# Side-chain changes in a minibinder against SlyA

The target was the transcriptional regulator SlyA from Eubacteriales.

Target sequence: MLKSDEKNFDSFFCSIYHILYYMNDKKLKDMGVTNQQGRLLEIIYDNILAGHNITRHFLEEVMDLRGPTITSLLNGLEKKEYIIRTVSNEDHRAMKLIITPKGEKVLDDIRKIFNSMQEKLLKGMTDEEIQTLKKLLFKVYDNLLEQ

Starting minibinder sequence: MDENEILIALVLIGELLAAPGGPEGYRRRVQRKYDPDLPDRPPTREEFRRYGEFLMRFPPRRRR

Co-folded model of the target and the binder:
Amino acid sequence: MLKSDEKNFDSFFCSIYHILYYMNDKKLKDMGVTNQQGRLLEIIYDNILAGHNITRHFLEEVMDLRGPTITSLLNGLEKKEYIIRTVSNEDHRAMKLIITPKGEKVLDDIRKIFNSMQEKLLKGMTDEEIQTLKKLLFKVYDNLLEQ
Amino acid sequence: MDENEILIALVLIGELLAAPGGPEGYRRRVQRKYDPDLPDRPPTREEFRRYGEFLMRFPPRRRR
Repeated sequence: MLKSDEKNFDSFFCSIYHILYYMNDKKLKDMGVTNQQGRLLEIIYDNILAGHNITRHFLEEVMDLRGPTITSLLNGLEKKEYIIRTVSNEDHRAMKLIITPKGEKVLDDIRKIFNSMQEKLLKGMTDEEIQTLKKLLFKVYDNLLEQ
Repeated sequence: MDENEILIALVLIGELLAAPGGPEGYRRRVQRKYDPDLPDRPPTREEFRRYGEFLMRFPPRRRR
């Protein structure tokens, strides 16, 4: 009889997630980008494309970070020339931010590197095994959402 | 290959299991990123997939 305790499955998936987290963090460090810098840059990029106003309080909430840390991350991104910060004449709580071409390229490079991680994860699996694993994992995901 | 679907699924499962406030708390954070007016519906699987790609590239800090 296999282990019937669903906590064993929780621990297994959490362990895989933490290993993937560590590998991703290492790849970001190799690119000279901290995890939090990358998160902030992606959030800024996505919200600028969507036409959303970006406030300090919004960033604090989405990043789950306090104001001084957000300020430090923004300063770092600006120093690396990934963003340009301009002064808002009408609303100092709203930040006018521009993603530079250098910022867009580093995000694209990050995406490309992480796209290749799946090949390493699936090494030694047949196409049929890969398709089955994919279906089963998304079924687990759907069950967790309690459709 | 145009998608990291298995990586995305693993990340989404891990985030759902570890998320403060469970799956509902996780859904609200994803919705706020894509819709700041926070709709009265759970996000679609595609919305979660896009957030999973983001988390895979930029995983949040975890405390023990």

All structures and shifts in binding described here were computed, and none was checked by experiment.

## The C-terminal tail and helix 1

P60R replaced Pro60 in the tail of the starting binder, which had no reliable placement on the target and thus no assignable contacts. The design came out far ahead in the prediction and became the current lead. Arg60 formed a salt bridge with target Asp64 and a backbone hydrogen bond to target Tyr17, although it lay near the like charge of target Arg39. These bonds may have helped settle the tail.

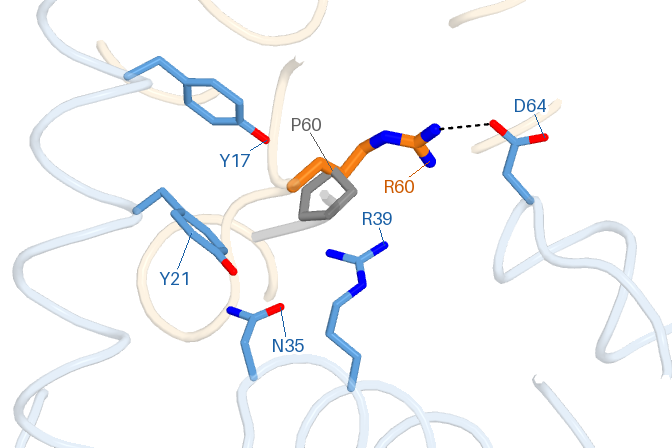
P60R with target Tyr17, Arg39 and Asp64, showing the old side chain in gray, the new one in orange and target residues in blue. Only one of the repeated predictions is pictured each time, with dashes for its possible hydrogen bonds; the text follows the consensus of the predictions, so the two can differ.

V11A shortened a valine in binder helix 1 that rested against target Tyr17. Computed binding went down relative to the current lead. Ala11 only grazed the ring, and new packing by binder Leu7 and Met56 did not compensate. A methyl group was probably too small to cover the tyrosine.

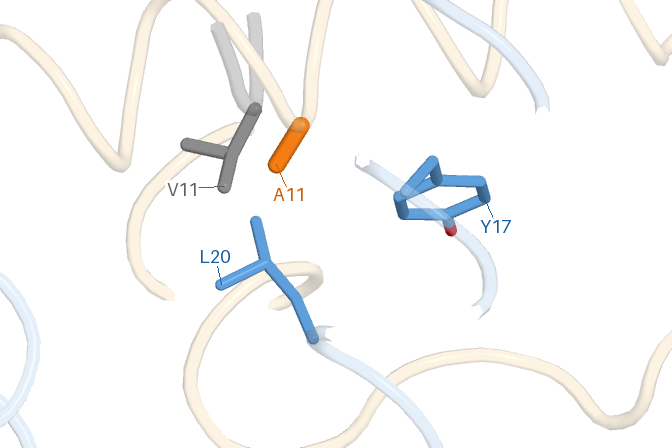
V11A beside target Tyr17 and Leu20.

In the same helix, I13Q altered an isoleucine nestled among target Phe13, Leu137, Val140 and Tyr141. This design was predicted to bind far worse. Gln13 still reached target Phe13 and Val140 but lost the others, and burying a polar amide in this hydrophobic patch was probably costly.

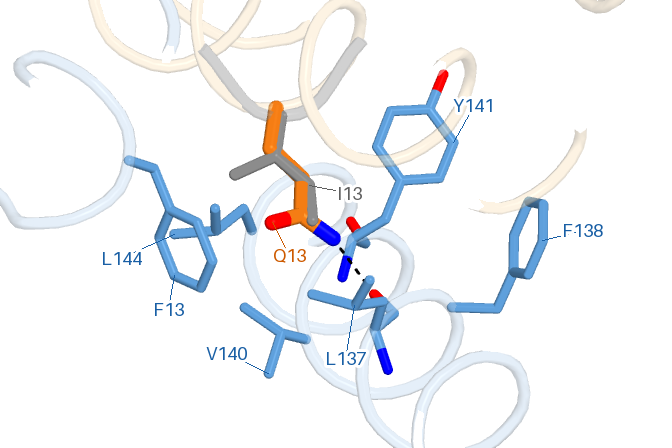
I13Q among target Phe13, Leu137, Val140 and Tyr141.

R62P replaced a tail arginine that leaned on target Tyr17. The prediction was essentially unchanged, and the current lead was kept. Pro62 lay against target His18 and Tyr21 instead, while hydrogen bonds from binder Asn4 and Arg57 disappeared, so gains and losses may have balanced.

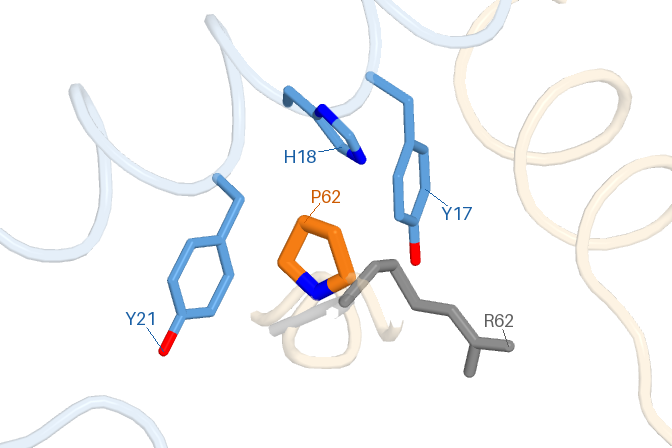
R62P with target Tyr17, His18 and Tyr21.

## The chain ends and neighboring helices

E3A/R50V changed binder Glu3, which made a backbone hydrogen bond to target Gln118, and Arg50 in binder helix 3, which only brushed target Asp46. The pair underperformed the current lead in silico by a wide margin. Ala3 scarcely reached Gln118, Val50 had no persistent contact, and hydrogen bonds from binder Leu7 and Tyr26 were lost. The penalty could not be assigned to either change alone.

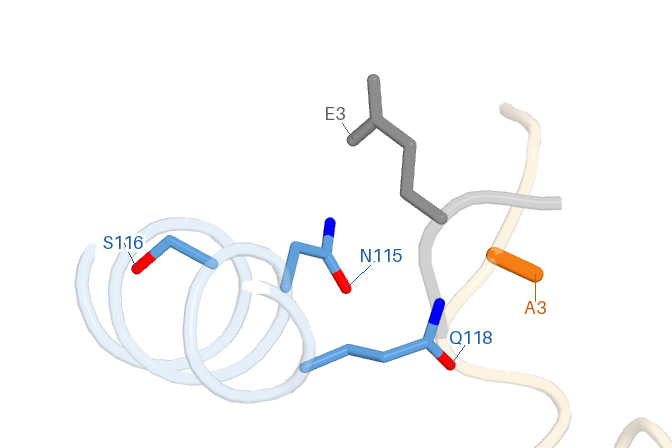
E3A near target Asn115, Ser116 and Gln118.

L12F/R61I altered binder Leu12, which touched target Tyr141, and binder Arg61, which lay along target Tyr21. Computed binding fell sharply, and the binder could no longer be placed with confidence. Crowding by the phenylalanine or a poor fit of the branched isoleucine was plausible, but their effects were not separable.

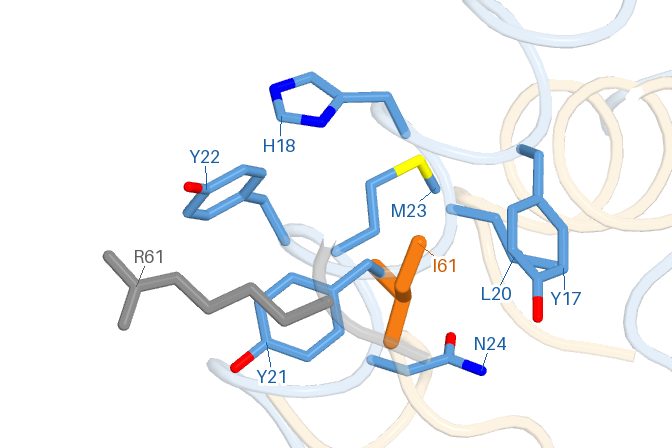
R61I, with the variant overlaid on the earlier design's pose, near target Tyr17, Tyr21 and Asn24.

Y26F/R60P removed the hydroxyl of Tyr26 in binder helix 2, which hydrogen-bonded to target Tyr141 and also touched Leu145, and reverted binder Arg60, the partner of target Asp64 and Tyr17. The design came out about level with the current lead and was not adopted. Phe26 kept the packing without the hydrogen bond, Pro60 rested on target Tyr17, and binder Asn4 and Leu7 gained contacts. The salt bridge therefore seemed dispensable, at least alongside Phe26, leaving the large effect of P60R only partly explained.

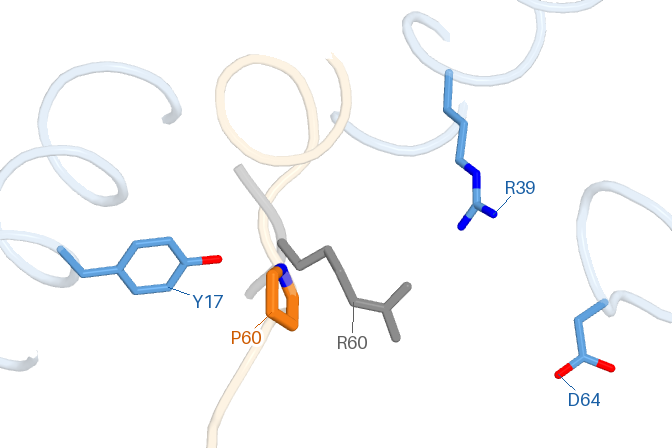
R60P with target Tyr17, Arg39 and Asp64.

E3D shortened the acidic residue in the binder's N-terminal loop that made a backbone hydrogen bond to target Gln118. Predicted binding held steady, and Glu3 was retained. Asp3 made only marginal contact with Gln118, suggesting that this bond mattered little.

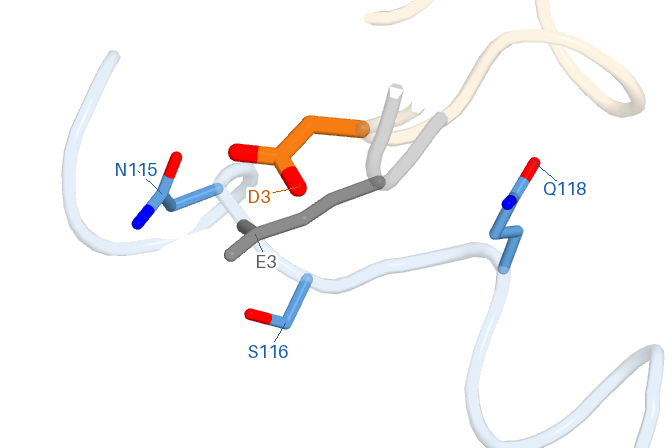
E3D near target Asn115, Ser116 and Gln118.

## Contacts along the helices

R27D/R32K changed two arginines in binder helix 2. Arg27 lay against target Leu145 and hydrogen-bonded to its backbone, while Arg32 formed a salt bridge with target Glu61. The combination was computed to be strongly unfavorable, and no dependable binding arrangement emerged. Because aspartate reverses the charge and cannot replace arginine as a hydrogen-bond donor, R27D was the likelier cause, though neither change was tested alone.

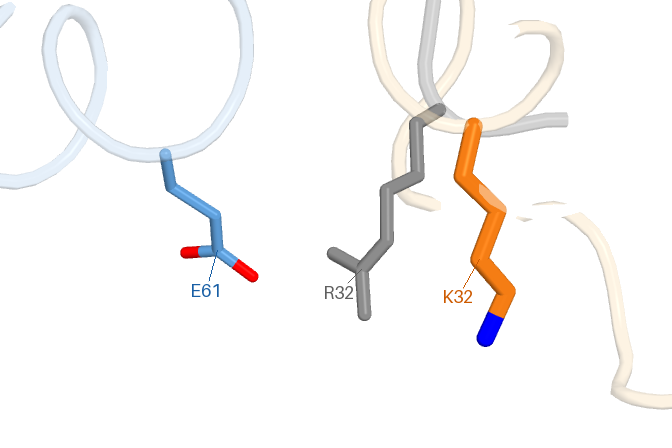
R32K with target Glu61.

M56F placed an aromatic ring in binder helix 3, where Met56 made a backbone hydrogen bond to target Asn24. It came out far behind in the prediction. Phe56 contacted target Leu20, Asn24, Phe114 and Met117, but the backbone bond was gone, and binder Tyr26 lost its hydrogen bond to target Tyr141 and its contact with Leu145. Accommodating the ring may have shifted the binder at the expense of distant contacts.

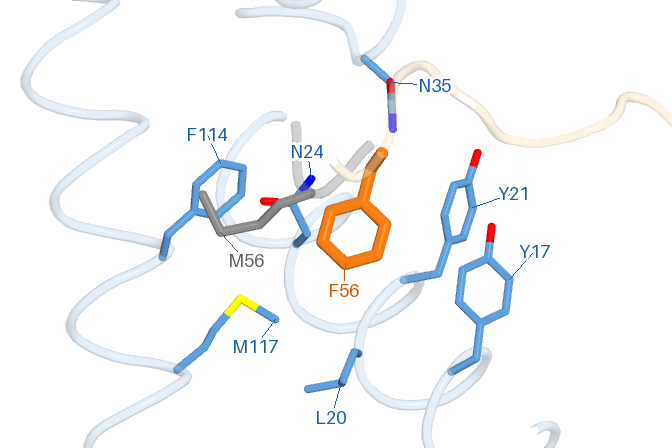
M56F, with the old binder overlaid on the new pose, among target Leu20, Asn24, Phe114 and Met117.

R28N replaced an arginine in binder helix 2 that had no lasting contact with the target. Computed binding dropped steeply. Asn28 made no lasting contact either, so local interactions did not explain the result. Binder Tyr26 lost its packing against target Tyr141 and Leu145, possibly because asparagine, a poor helix former, disturbed helix 2.

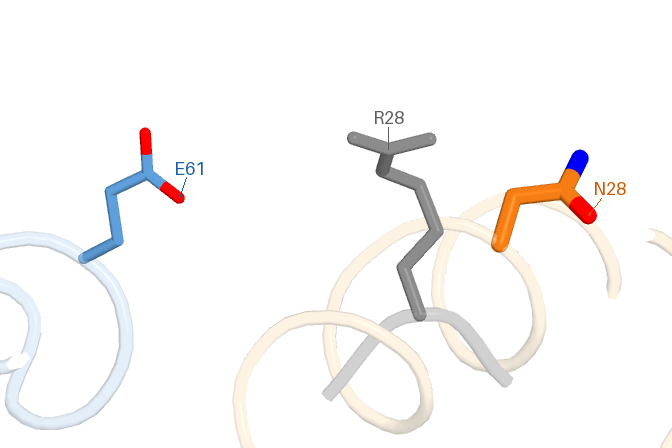
R28N shown with target Glu61.

V11Q put a longer, polar side chain in place of the helix 1 valine that met target Tyr17. The design underperformed in silico. Gln11 still touched the tyrosine, but binder Arg57 lost its bond to target Asn24, and binder Pro59 left target Leu20. Together with V11A, this suggested a preference for a compact hydrophobic group larger than alanine.

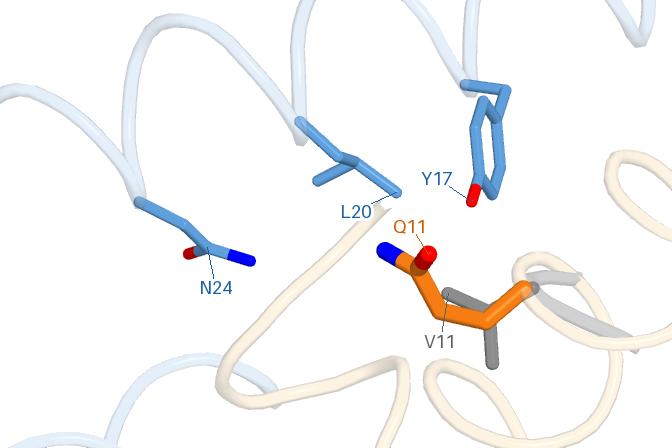
V11Q beside target Tyr17, Leu20 and Asn24.

K33F replaced a lysine in binder helix 2 that formed a salt bridge with target Asp46 and a backbone hydrogen bond to target Asn47. The design was predicted to bind better and became the current lead, now carrying K33F/P60R. Phe33 settled against target Ile43 and Val62, and binder Leu7 gained packing with target Gln118 and Leu121. Covering a hydrophobic patch was probably worth more than polar bonds that must compete with water.

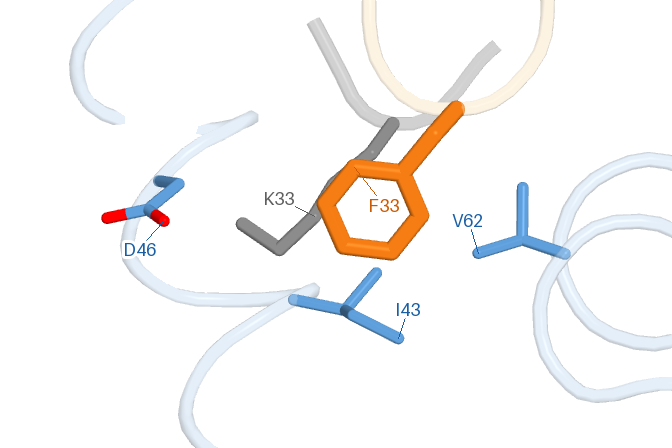
K33F with target Ile43, Asp46 and Val62.

## The surfaces around target Asn24 and Tyr141

P59Y exchanged the tail proline that sat against target Tyr17, Tyr21 and Asn24. Computed binding went far down from the current lead. Tyr59 retained only Asn24, and neighboring binder Phe58 lost its backbone hydrogen bond to target Arg39. The small, rigid proline ring probably held the tail in a shape that fitted this surface.

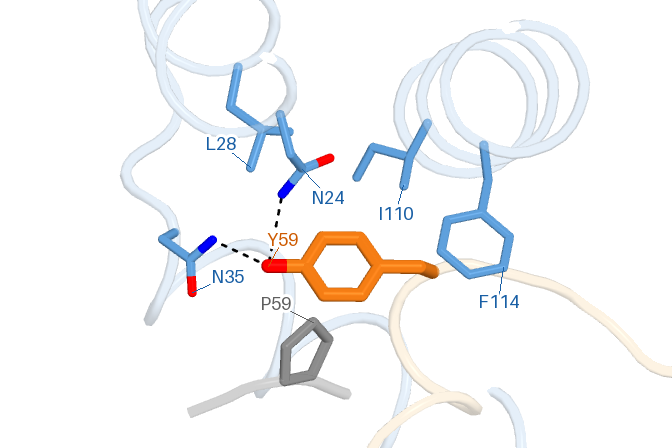
P59Y, with the old binder overlaid on the new pose, near target Asn24, Leu28, Asn35 and Phe114.

Y34F/P59Y combined the same proline replacement with a change at Tyr34 in binder helix 2, which lightly touched target His52. This design also came out far behind in the prediction. Phe34 had no stable contact, Tyr59 moved to target Phe114, and binder Glu5 and Ile6 lost their backbone bonds to target Gln118. P59Y alone had been enough for a large drop, so the effect of Y34F remained unclear.

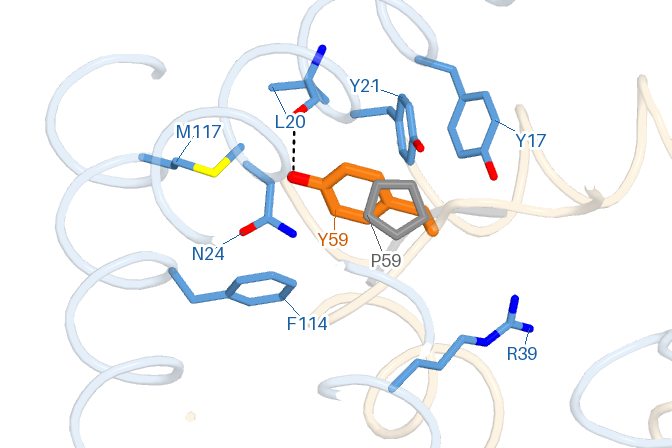
P59Y with target Tyr17, Tyr21, Asn24 and Phe114.

L12Q introduced an amide where binder Leu12 met target Tyr141. The change was computed to be roughly neutral and was not carried forward. Gln12 kept the tyrosine contact, although binder Arg27 no longer packed against target Leu145. Binder position 12 may be more exposed than position 13, where glutamine had been costly.

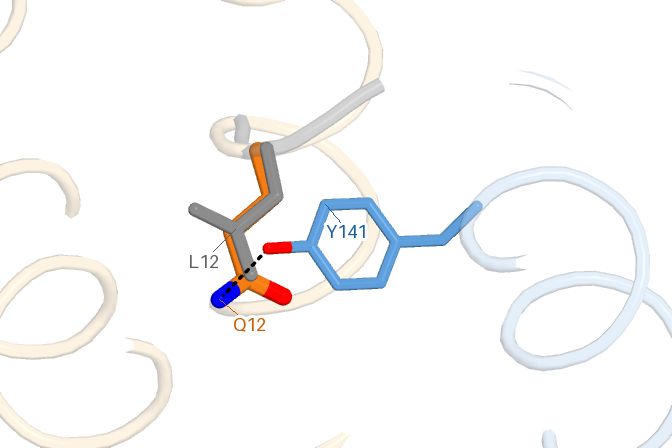
L12Q beside target Tyr141.

M56W enlarged binder Met56, the residue with a backbone hydrogen bond to target Asn24. The design was predicted to bind worse than the current lead. Trp56 preserved that bond and contacted target Leu20, Phe114 and Met117, but binder Leu7 lost its backbone bond to target Gln118. As with phenylalanine, extra bulk here seemed to trade local packing for disruption elsewhere.

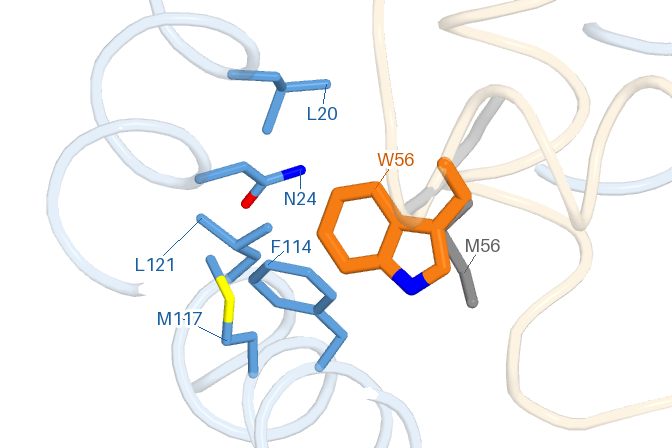
M56W among target Leu20, Asn24, Phe114 and Met117.

L12M/R62P changed binder Leu12, on target Tyr141, and binder Arg62, which in the current lead touched target Cys14 and Tyr17. The pair outperformed that lead in silico and replaced it. Met12 reached target Phe138 as well as Tyr141, Pro62 lay across target Tyr17, His18 and Tyr21, and binder Asn4 gained hydrogen bonds to the backbone of target Phe114, Asn115 and Gln118. The earlier neutral result for R62P pointed toward a role for the longer, flexible methionine. However, that comparison preceded K33F, and L12M was never tested alone, so the gain could be credited only to the pair.

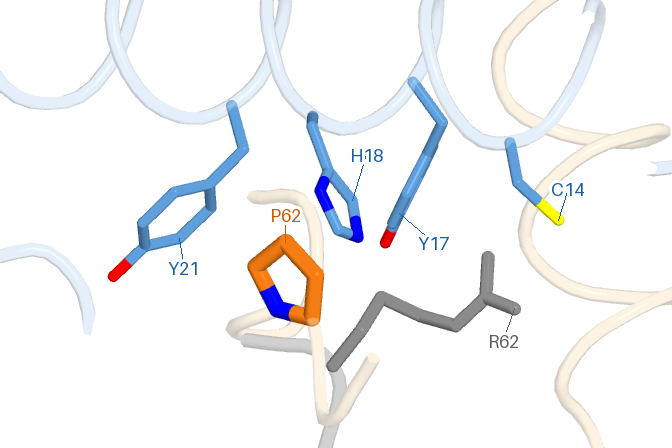
R62P with target Cys14, Tyr17, His18 and Tyr21.

## The whole interface

The best design overall carried L12M/K33F/P60R/R62P. It had a confidently modelled interface and was predicted to bind far better than the start.

Its sequence: MDENEILIALVMIGELLAAPGGPEGYRRRVQRFYDPDLPDRPPTREEFRRYGEFLMRFPRRPRR

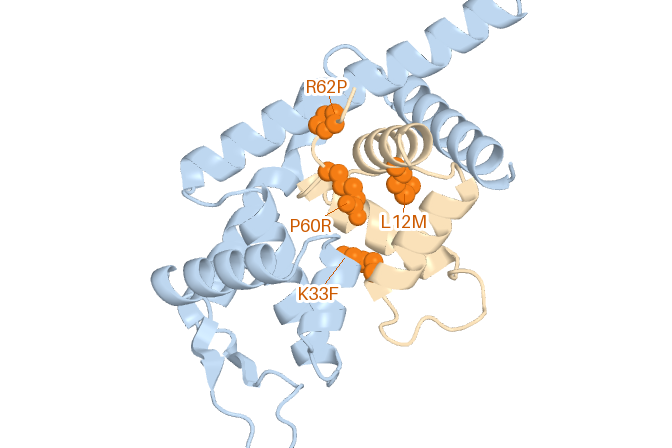
The final complex, with the target in pale blue, the binder in pale orange and side chains that differ from the start as orange spheres.

The predictions favored a hydrophobic face on binder helix 1. Ile6, Leu7, Leu10, Ile13, Leu16 and Leu17 covered a target surface that included Phe13, Leu121, Leu137, Tyr141 and Leu144, while the start of the helix made backbone hydrogen bonds to target Gln118. Binder position 13 favored a nonpolar side chain, and position 11 favored valine over a smaller or more polar one. Position 12 was more tolerant and held methionine in the best design.

In binder helix 2, the predictions favored phenylalanine at position 33 against target Ile43 and Val62. The best design also kept an aromatic ring at binder position 26, against target Tyr141 and Leu145, and arginines at binder positions 27, 28 and 32. In the tail, binder Phe58 lay against target Leu28, Arg39 and Ile110, and the stretch from Pro59 to Pro62 covered target Tyr17 and Tyr21. Proline was strongly preferred to tyrosine at position 59, whereas the benefit of Arg60 appeared to depend on context.

The predictions argued against burying a polar group at binder position 13, placing aromatic bulk at 56 or 59, and treating a helical residue such as Arg28 as expendable because it lacked target contacts. Overall, they favored nonpolar side chains sized to cover the target's hydrophobic patches while leaving the surrounding backbone hydrogen bonds in place.